Q: This site on Csn2, a type II-A CRISPR-associated protein from Lactobacillus mulieris, mixes greasy side chains with strand backbones that need hydrogen bonds. How can a 64-residue minibinder satisfy both?

Target: MVLITQDCLNSYLTKIISNLFENISEKHRNRIFDKWRQLSTDIQDIIFMTDLPIEVNENVDLKKLFKFDGIHFDDSVLSDPYAIIETVVKIHIECKLNSVVTFANVSHYLTKEQLNNLITFVNELNVPLILMEFSSPNFKVVSGDARVCYIDEDFVDWY

Starting binder: NDDDFDFVFEFDDDGNLIRIPSGKDGEYLYDYLKKSKNKVFIIYSKNPEKAIKELKKLIKELKK

In silico complex, binder last:
Amino acid sequence: MVLITQDCLNSYLTKIISNLFENISEKHRNRIFDKWRQLSTDIQDIIFMTDLPIEVNENVDLKKLFKFDGIHFDDSVLSDPYAIIETVVKIHIECKLNSVVTFANVSHYLTKEQLNNLITFVNELNVPLILMEFSSPNFKVVSGDARVCYIDEDFVDWY
Amino acid sequence: NDDDFDFVFEFDDDGNLIRIPSGKDGEYLYDYLKKSKNKVFIIYSKNPEKAIKELKKLIKELKK
Repeated sequence: MVLITQDCLNSYLTKIISNLFENISEKHRNRIFDKWRQLSTDIQDIIFMTDLPIEVNENVDLKKLFKFDGIHFDDSVLSDPYAIIETVVKIHIECKLNSVVTFANVSHYLTKEQLNNLITFVNELNVPLILMEFSSPNFKVVSGDARVCYIDEDFVDWY
Repeated sequence: NDDDFDFVFEFDDDGNLIRIPSGKDGEYLYDYLKKSKNKVFIIYSKNPEKAIKELKKLIKELKK
């Protein structure tokens, strides 16, 4: 199984976890720490029964906890190319990423209507997007909605 | 990533995934596109290496 856009989306998990860690309220942070201490006590009781000289680390690294908890994308999103692309755009907004979103050959995955919806969505949200079409199809985007560059063997044309 | 002016362009096995560099090169391109009227840049090319070369030219001009 090759879910090209799925692999792209998964590459963002580290950034999402960092954003969660940085933006969690002090109230929620303290509540998580209190529950973790309760869990650690239960684990320590189990360990105590073993007669081994081992112990539980009472301090939780919240960032590691987020990674351990299995934070992952909803399966319904992972099966829908448009939803994946839309989610990447939202991640750039939410995590305040200053890199350009780039996709290749989205015309293989999106209908013409979905592509137009994506362009409108991105323009309204003010998120830069580059689309590269290497096996260019018979349809072309109207230049008023997007800036278009055509590259052939002899020419580079910007519109 | 705060790489020097490296430009990394990755394709998957099907040639469908492209990763634009984040460091300084990505920031110049981001700022340029963010100020543009149109936020979407579409490049039609049968030659991925030439498309990458043109993006590098654009970034180089933005740095000038």

A: All structures and binding effects here are computed predictions, not measurements. Binder strand 40–45 pairs between target segments L129–E133 and R147–I151, with two binder helices and several loops packing alongside.

Q: What does I42->E, in the binder strand, do?

A: Predicted affinity decreases sharply. Isoleucine rests against target L131, V141 and A146, whereas the mutant cannot be placed reliably. Burying a charge among those nonpolar residues is probably costly.

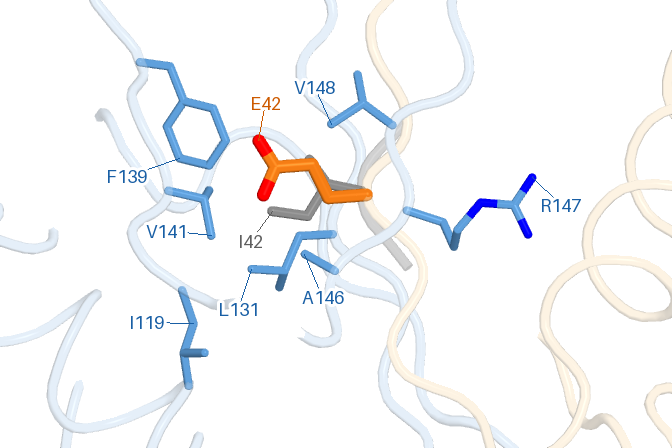
I42->E, old side chain gray and new orange, with target L131, V141 and A146 in blue. Each close-up shows one of several predicted models, with close polar atoms joined by dashes; the text goes by what most predictions agree on, which may be fewer bonds.

Q: And loop mutation N16->L with helix mutations L29->I and E54->Y?

A: Predicted affinity barely moves, so the start remains the working design. Residue 16 trades hydrogen bonds to target N105 and Y109 for contact with F134. Residue 29 loosens from target V100 and I130, and residue 54 exchanges target V156 for C149. These effects may cancel.

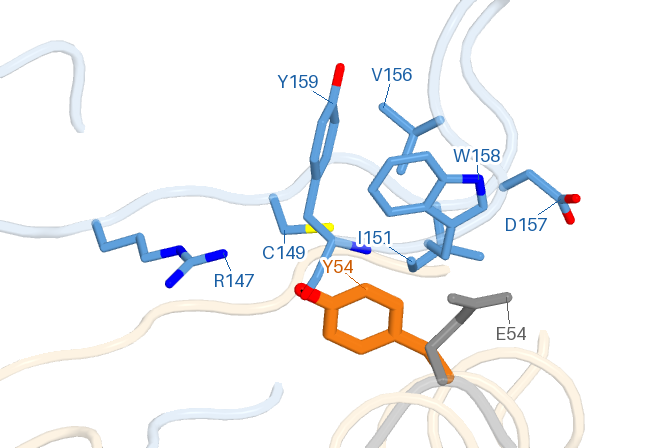
E54->Y with target C149, I151 and V156.

Q: What about F11->Y and D12->N in a binder loop?

A: They leave predicted affinity about level. Y11 only grazes target N105, and residue 12 leaves target I4, although binder F7 and F9 gain contacts.

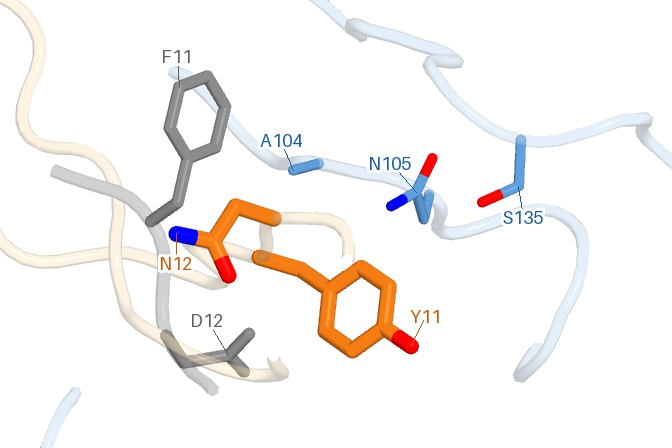
F11->Y and D12->N near target N105, with the old binder overlaid on the new pose.

Q: K34->S in the first helix, with K39->W just before the strand?

A: Predicted affinity decreases. Tryptophan adds contact with target V127 and P128, but serine gives up a hydrogen bond to target N126 and packing against P128. Binder Y30 and L33 also lose contacts, suggesting a loosened helix.

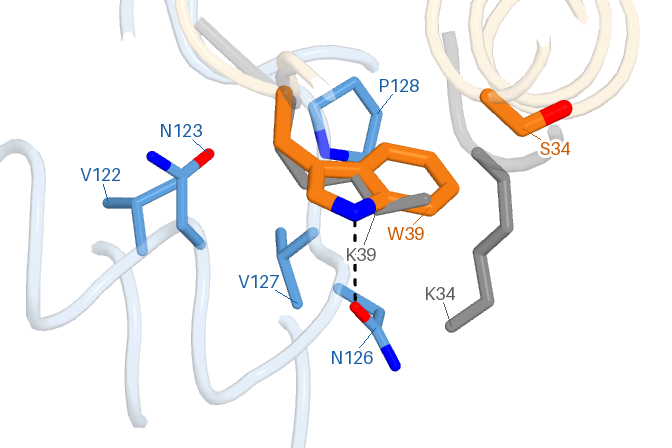
K39->W and K34->S with target N126, V127 and P128.

Q: How do loop mutations I18->V and K39->I fare with strand mutation I43->L?

A: There is a large decrease in predicted affinity. The original residues touch target F134, N126 and I151, respectively. Without a dependable mutant structure, the cause is unclear.

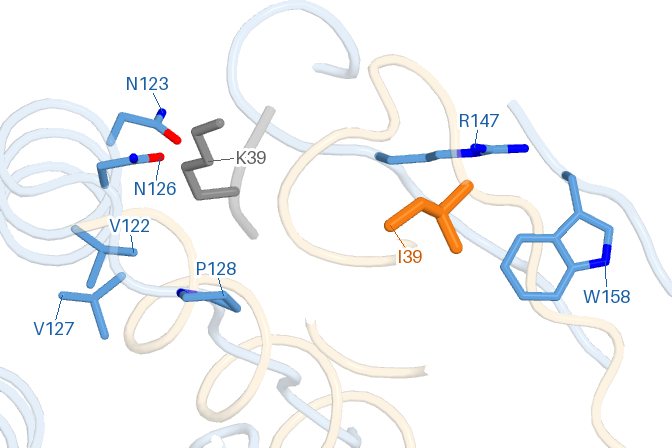
K39->I overlaid on the earlier pose, near target N123 and N126.

Q: N38->K, V40->A and F41->L, where the strand begins?

A: Predicted affinity increases, and this becomes the working design. K38 hydrogen-bonds to the backbone of target G144 and lies beside D145, whose negative charge may suit it. A40 touches less than valine but retains target I119 and L129, while L41 preserves phenylalanine's contacts. No single mutation can be credited.

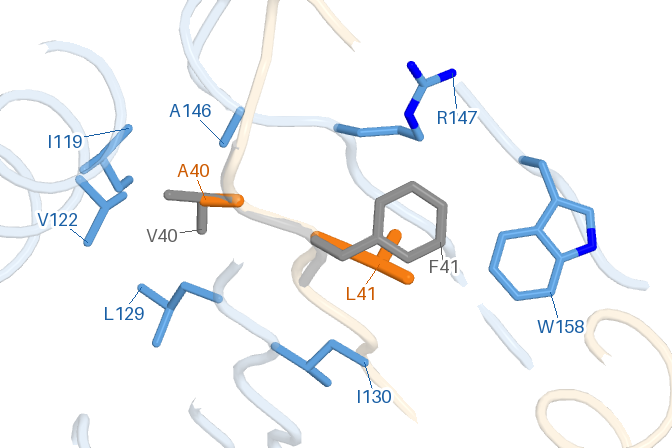
V40->A and F41->L with target I119, L129 and W158.

Q: From there, A40->M with helix mutations L33->A and E54->K?

A: Predicted affinity decreases steeply. Methionine reaches further, to target L118, V122 and L131, and may crowd them. A33 loses target V100 and I130, and K54 loses target V156, so thinner helix packing could also contribute.

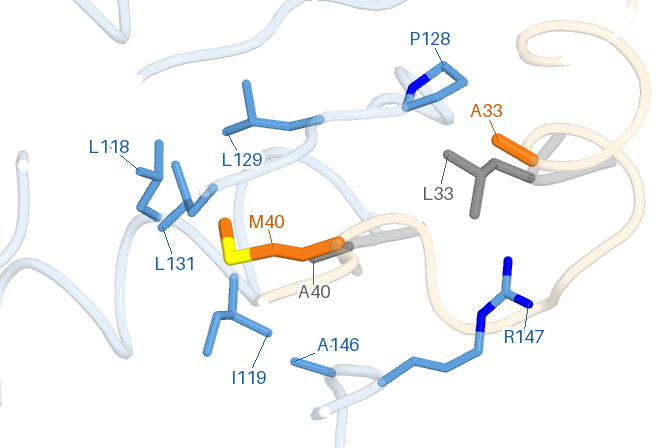
A40->M and L33->A with target L118, P128 and L131.

Q: K39->P and S45->A, at opposite ends of the strand?

A: Predicted affinity is essentially unchanged, and neither is kept. Hydrogen bonds to target N123, N126 and I151 disappear, but backbone pairing with L129 and E133 survives. New bonds from binder K34 and K38 may compensate.

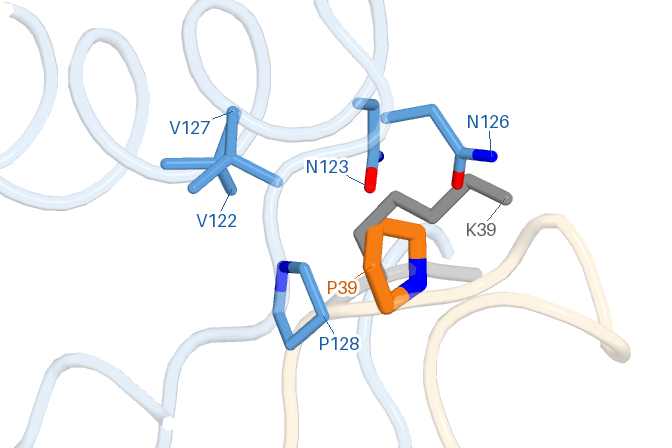
K39->P with target N123, N126 and V127.

Q: K39->T with L55->W in the second helix?

A: This pair greatly decreases predicted affinity. Threonine gains hydrogen bonds to the target backbone at V122 and V127, while tryptophan loses leucine's faint touch on target M132. Binder L29 and L33 leave target V100. The bulky ring might disturb the binder's fold, but the contacts do not settle this.

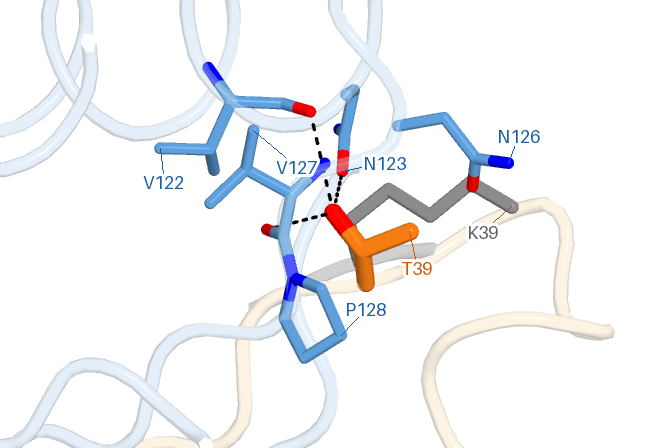
K39->T with target V122, N123 and V127.

Q: What of R19->N in a loop, G26->K in the first helix and Y44->D in the strand?

A: Predicted affinity decreases drastically, and no trustworthy complex emerges. R19 and G26 have little target contact, whereas Y44 lies against target E133, V148 and Y150 and hydrogen-bonds to the V141 backbone. Replacing that ring with a negative charge near E133 is the likeliest cause.

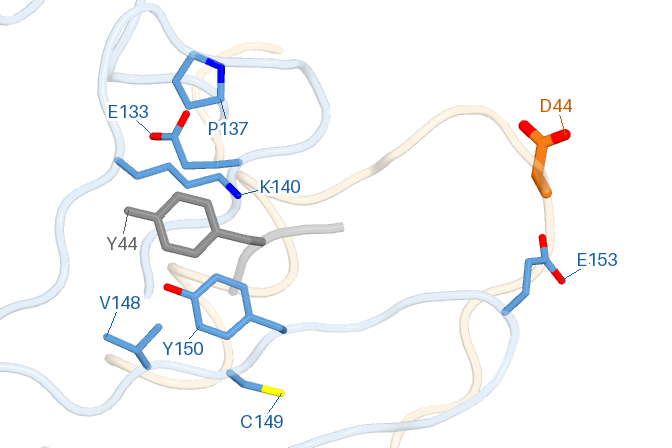
Y44->D overlaid on the earlier pose, near target E133, V148 and Y150.

Q: And I43->F alone, mid-strand?

A: It increases predicted affinity and joins the working design. Isoleucine touches target M132 and I151; phenylalanine spans I130, M132, C149 and W158, with the binder shifting but its backbone pairing intact. The ring seems to fill this hydrophobic patch better.

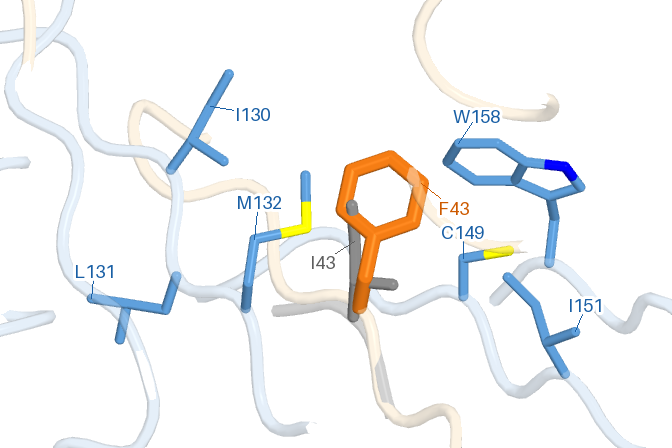
I43->F with target I130, M132, C149 and W158.

Q: K39->R together with I42->F?

A: Predicted affinity decreases sharply. Arginine keeps lysine's contacts. Residue 42 leaves target A146 and reaches L115 and I119, and the binder moves. The ring may be too bulky here, though its effect is not isolated.

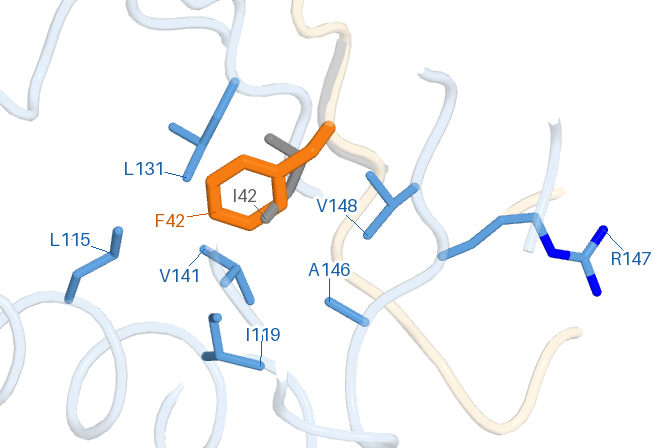
I42->F with target L115, I119 and L131.

Q: How about the loop mutations I20->Q and N47->S?

A: Predicted affinity increases, so both are carried forward. Glutamine keeps the contact with target T102 and adds a hydrogen bond to its backbone, which isoleucine's side chain cannot offer. Residue 47 now brushes target F134, and binder F9, F11 and L17 gain packing. Either mutation could be responsible.

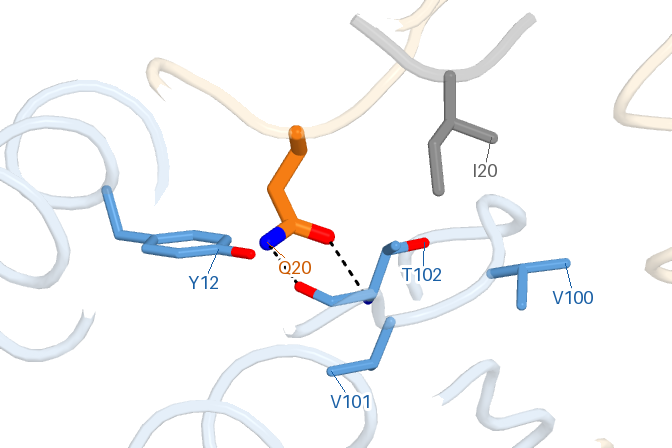
I20->Q near target T102, with the old binder overlaid on the new pose.

Q: What happens with A40->E in the strand?

A: Predicted affinity decreases. Glutamate gains a hydrogen bond to target N123, but alanine's backbone pairing with target R147 is lost. A charge probably also sits poorly against target I119 and L129.

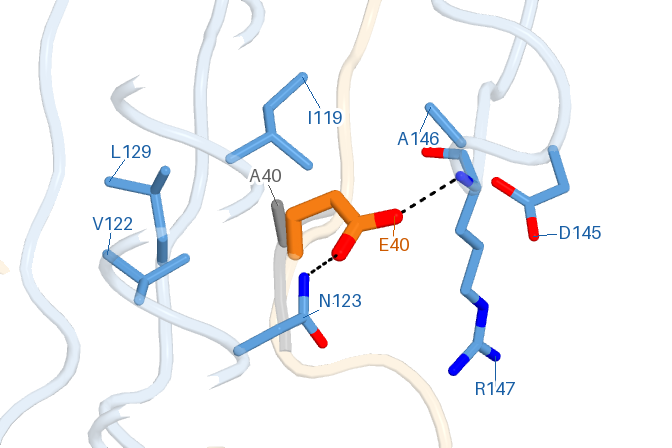
A40->E with target I119, N123, L129 and R147.

Q: K38->N, A40->V and L41->H?

A: A large decrease in predicted affinity follows. Residue 38 loses target G144 through A146, valine regains target V122, and histidine loses target W158. The first two mutations restore starting residues, so the more polar histidine is a plausible, unproven culprit.

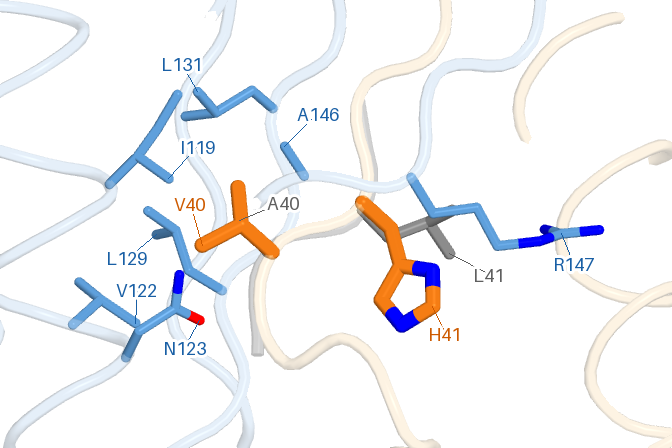
A40->V and L41->H with target V122, L129 and R147.

Q: Y30->R in the first helix, with K46->M just after the strand?

A: Together they decrease predicted affinity. Arginine hydrogen-bonds to target N98 but abandons tyrosine's contacts with S99 and V100, while methionine settles against target S135 and S136. The lost ring packing may outweigh those gains.

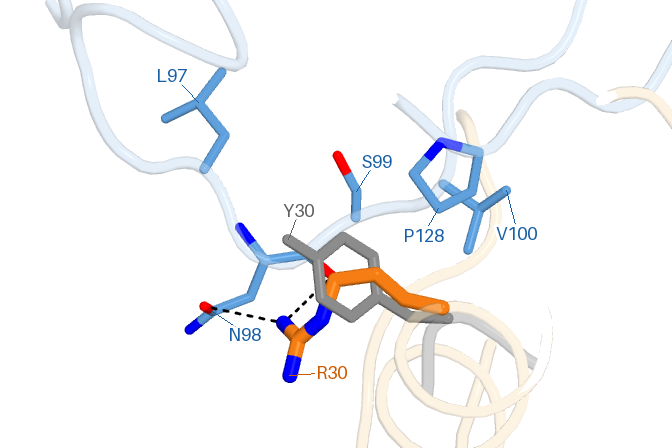
Y30->R with target N98, S99, V100 and P128.

Q: And Q20->I, F43->I and S45->A?

A: Predicted affinity decreases. Residue 20 loses its bond to target T102, and residue 43 retreats from the patch around target M132 and W158 to I151. A45 keeps serine's contacts, which points toward the two reversions.

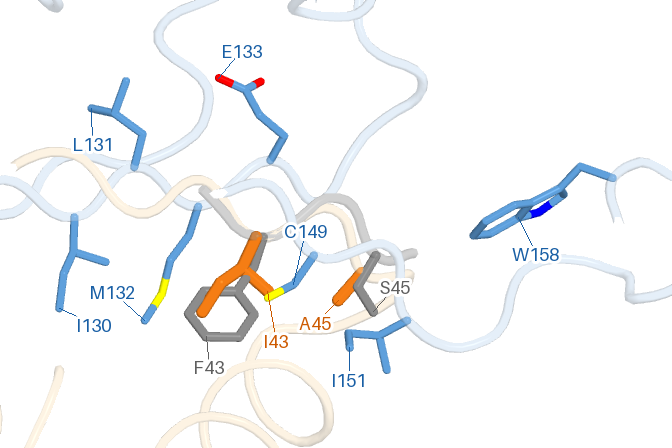
F43->I and S45->A with target M132, I151 and W158.

Q: Which design comes out best overall?

A: The one carrying I20->Q, N38->K, V40->A, F41->L, I43->F and N47->S. Its predicted affinity is far above the start's, and its interface is modelled confidently.

Final binder: NDDDFDFVFEFDDDGNLIRQPSGKDGEYLYDYLKKSKKKALIFYSKSPEKAIKELKKLIKELKK

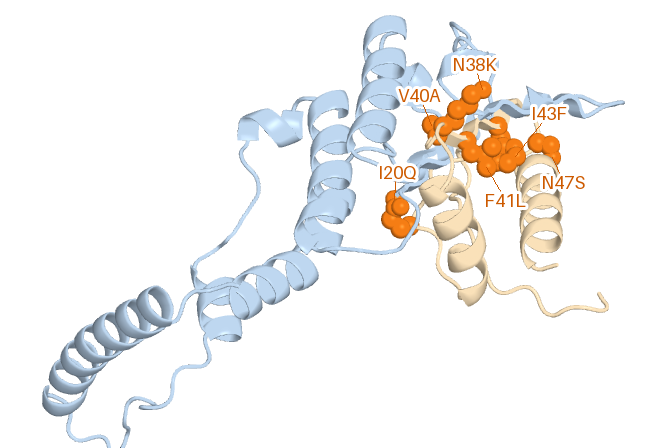
The final complex, target pale blue and binder pale orange, with mutated side chains as orange spheres.

Q: What does this target want from a binder?

A: The predictions favor a strand at binder positions 40–45, paired with target backbone on both sides. They prefer isoleucine at 42 and phenylalanine at 43 and, judging from combined mutations, a small nonpolar residue at 40, leucine at 41 and tyrosine at 44. Around the strand, they favor keeping binder Y30, L33 and K34 against the target, with lysine at 38 and a hydrogen-bonding glutamine at 20.

They disfavor acidic residues at 40, 42 and probably 44. Extra bulk at 40, 42 or 55 and histidine at 41 also look risky, as does gaining a hydrogen bond at the expense of nonpolar packing.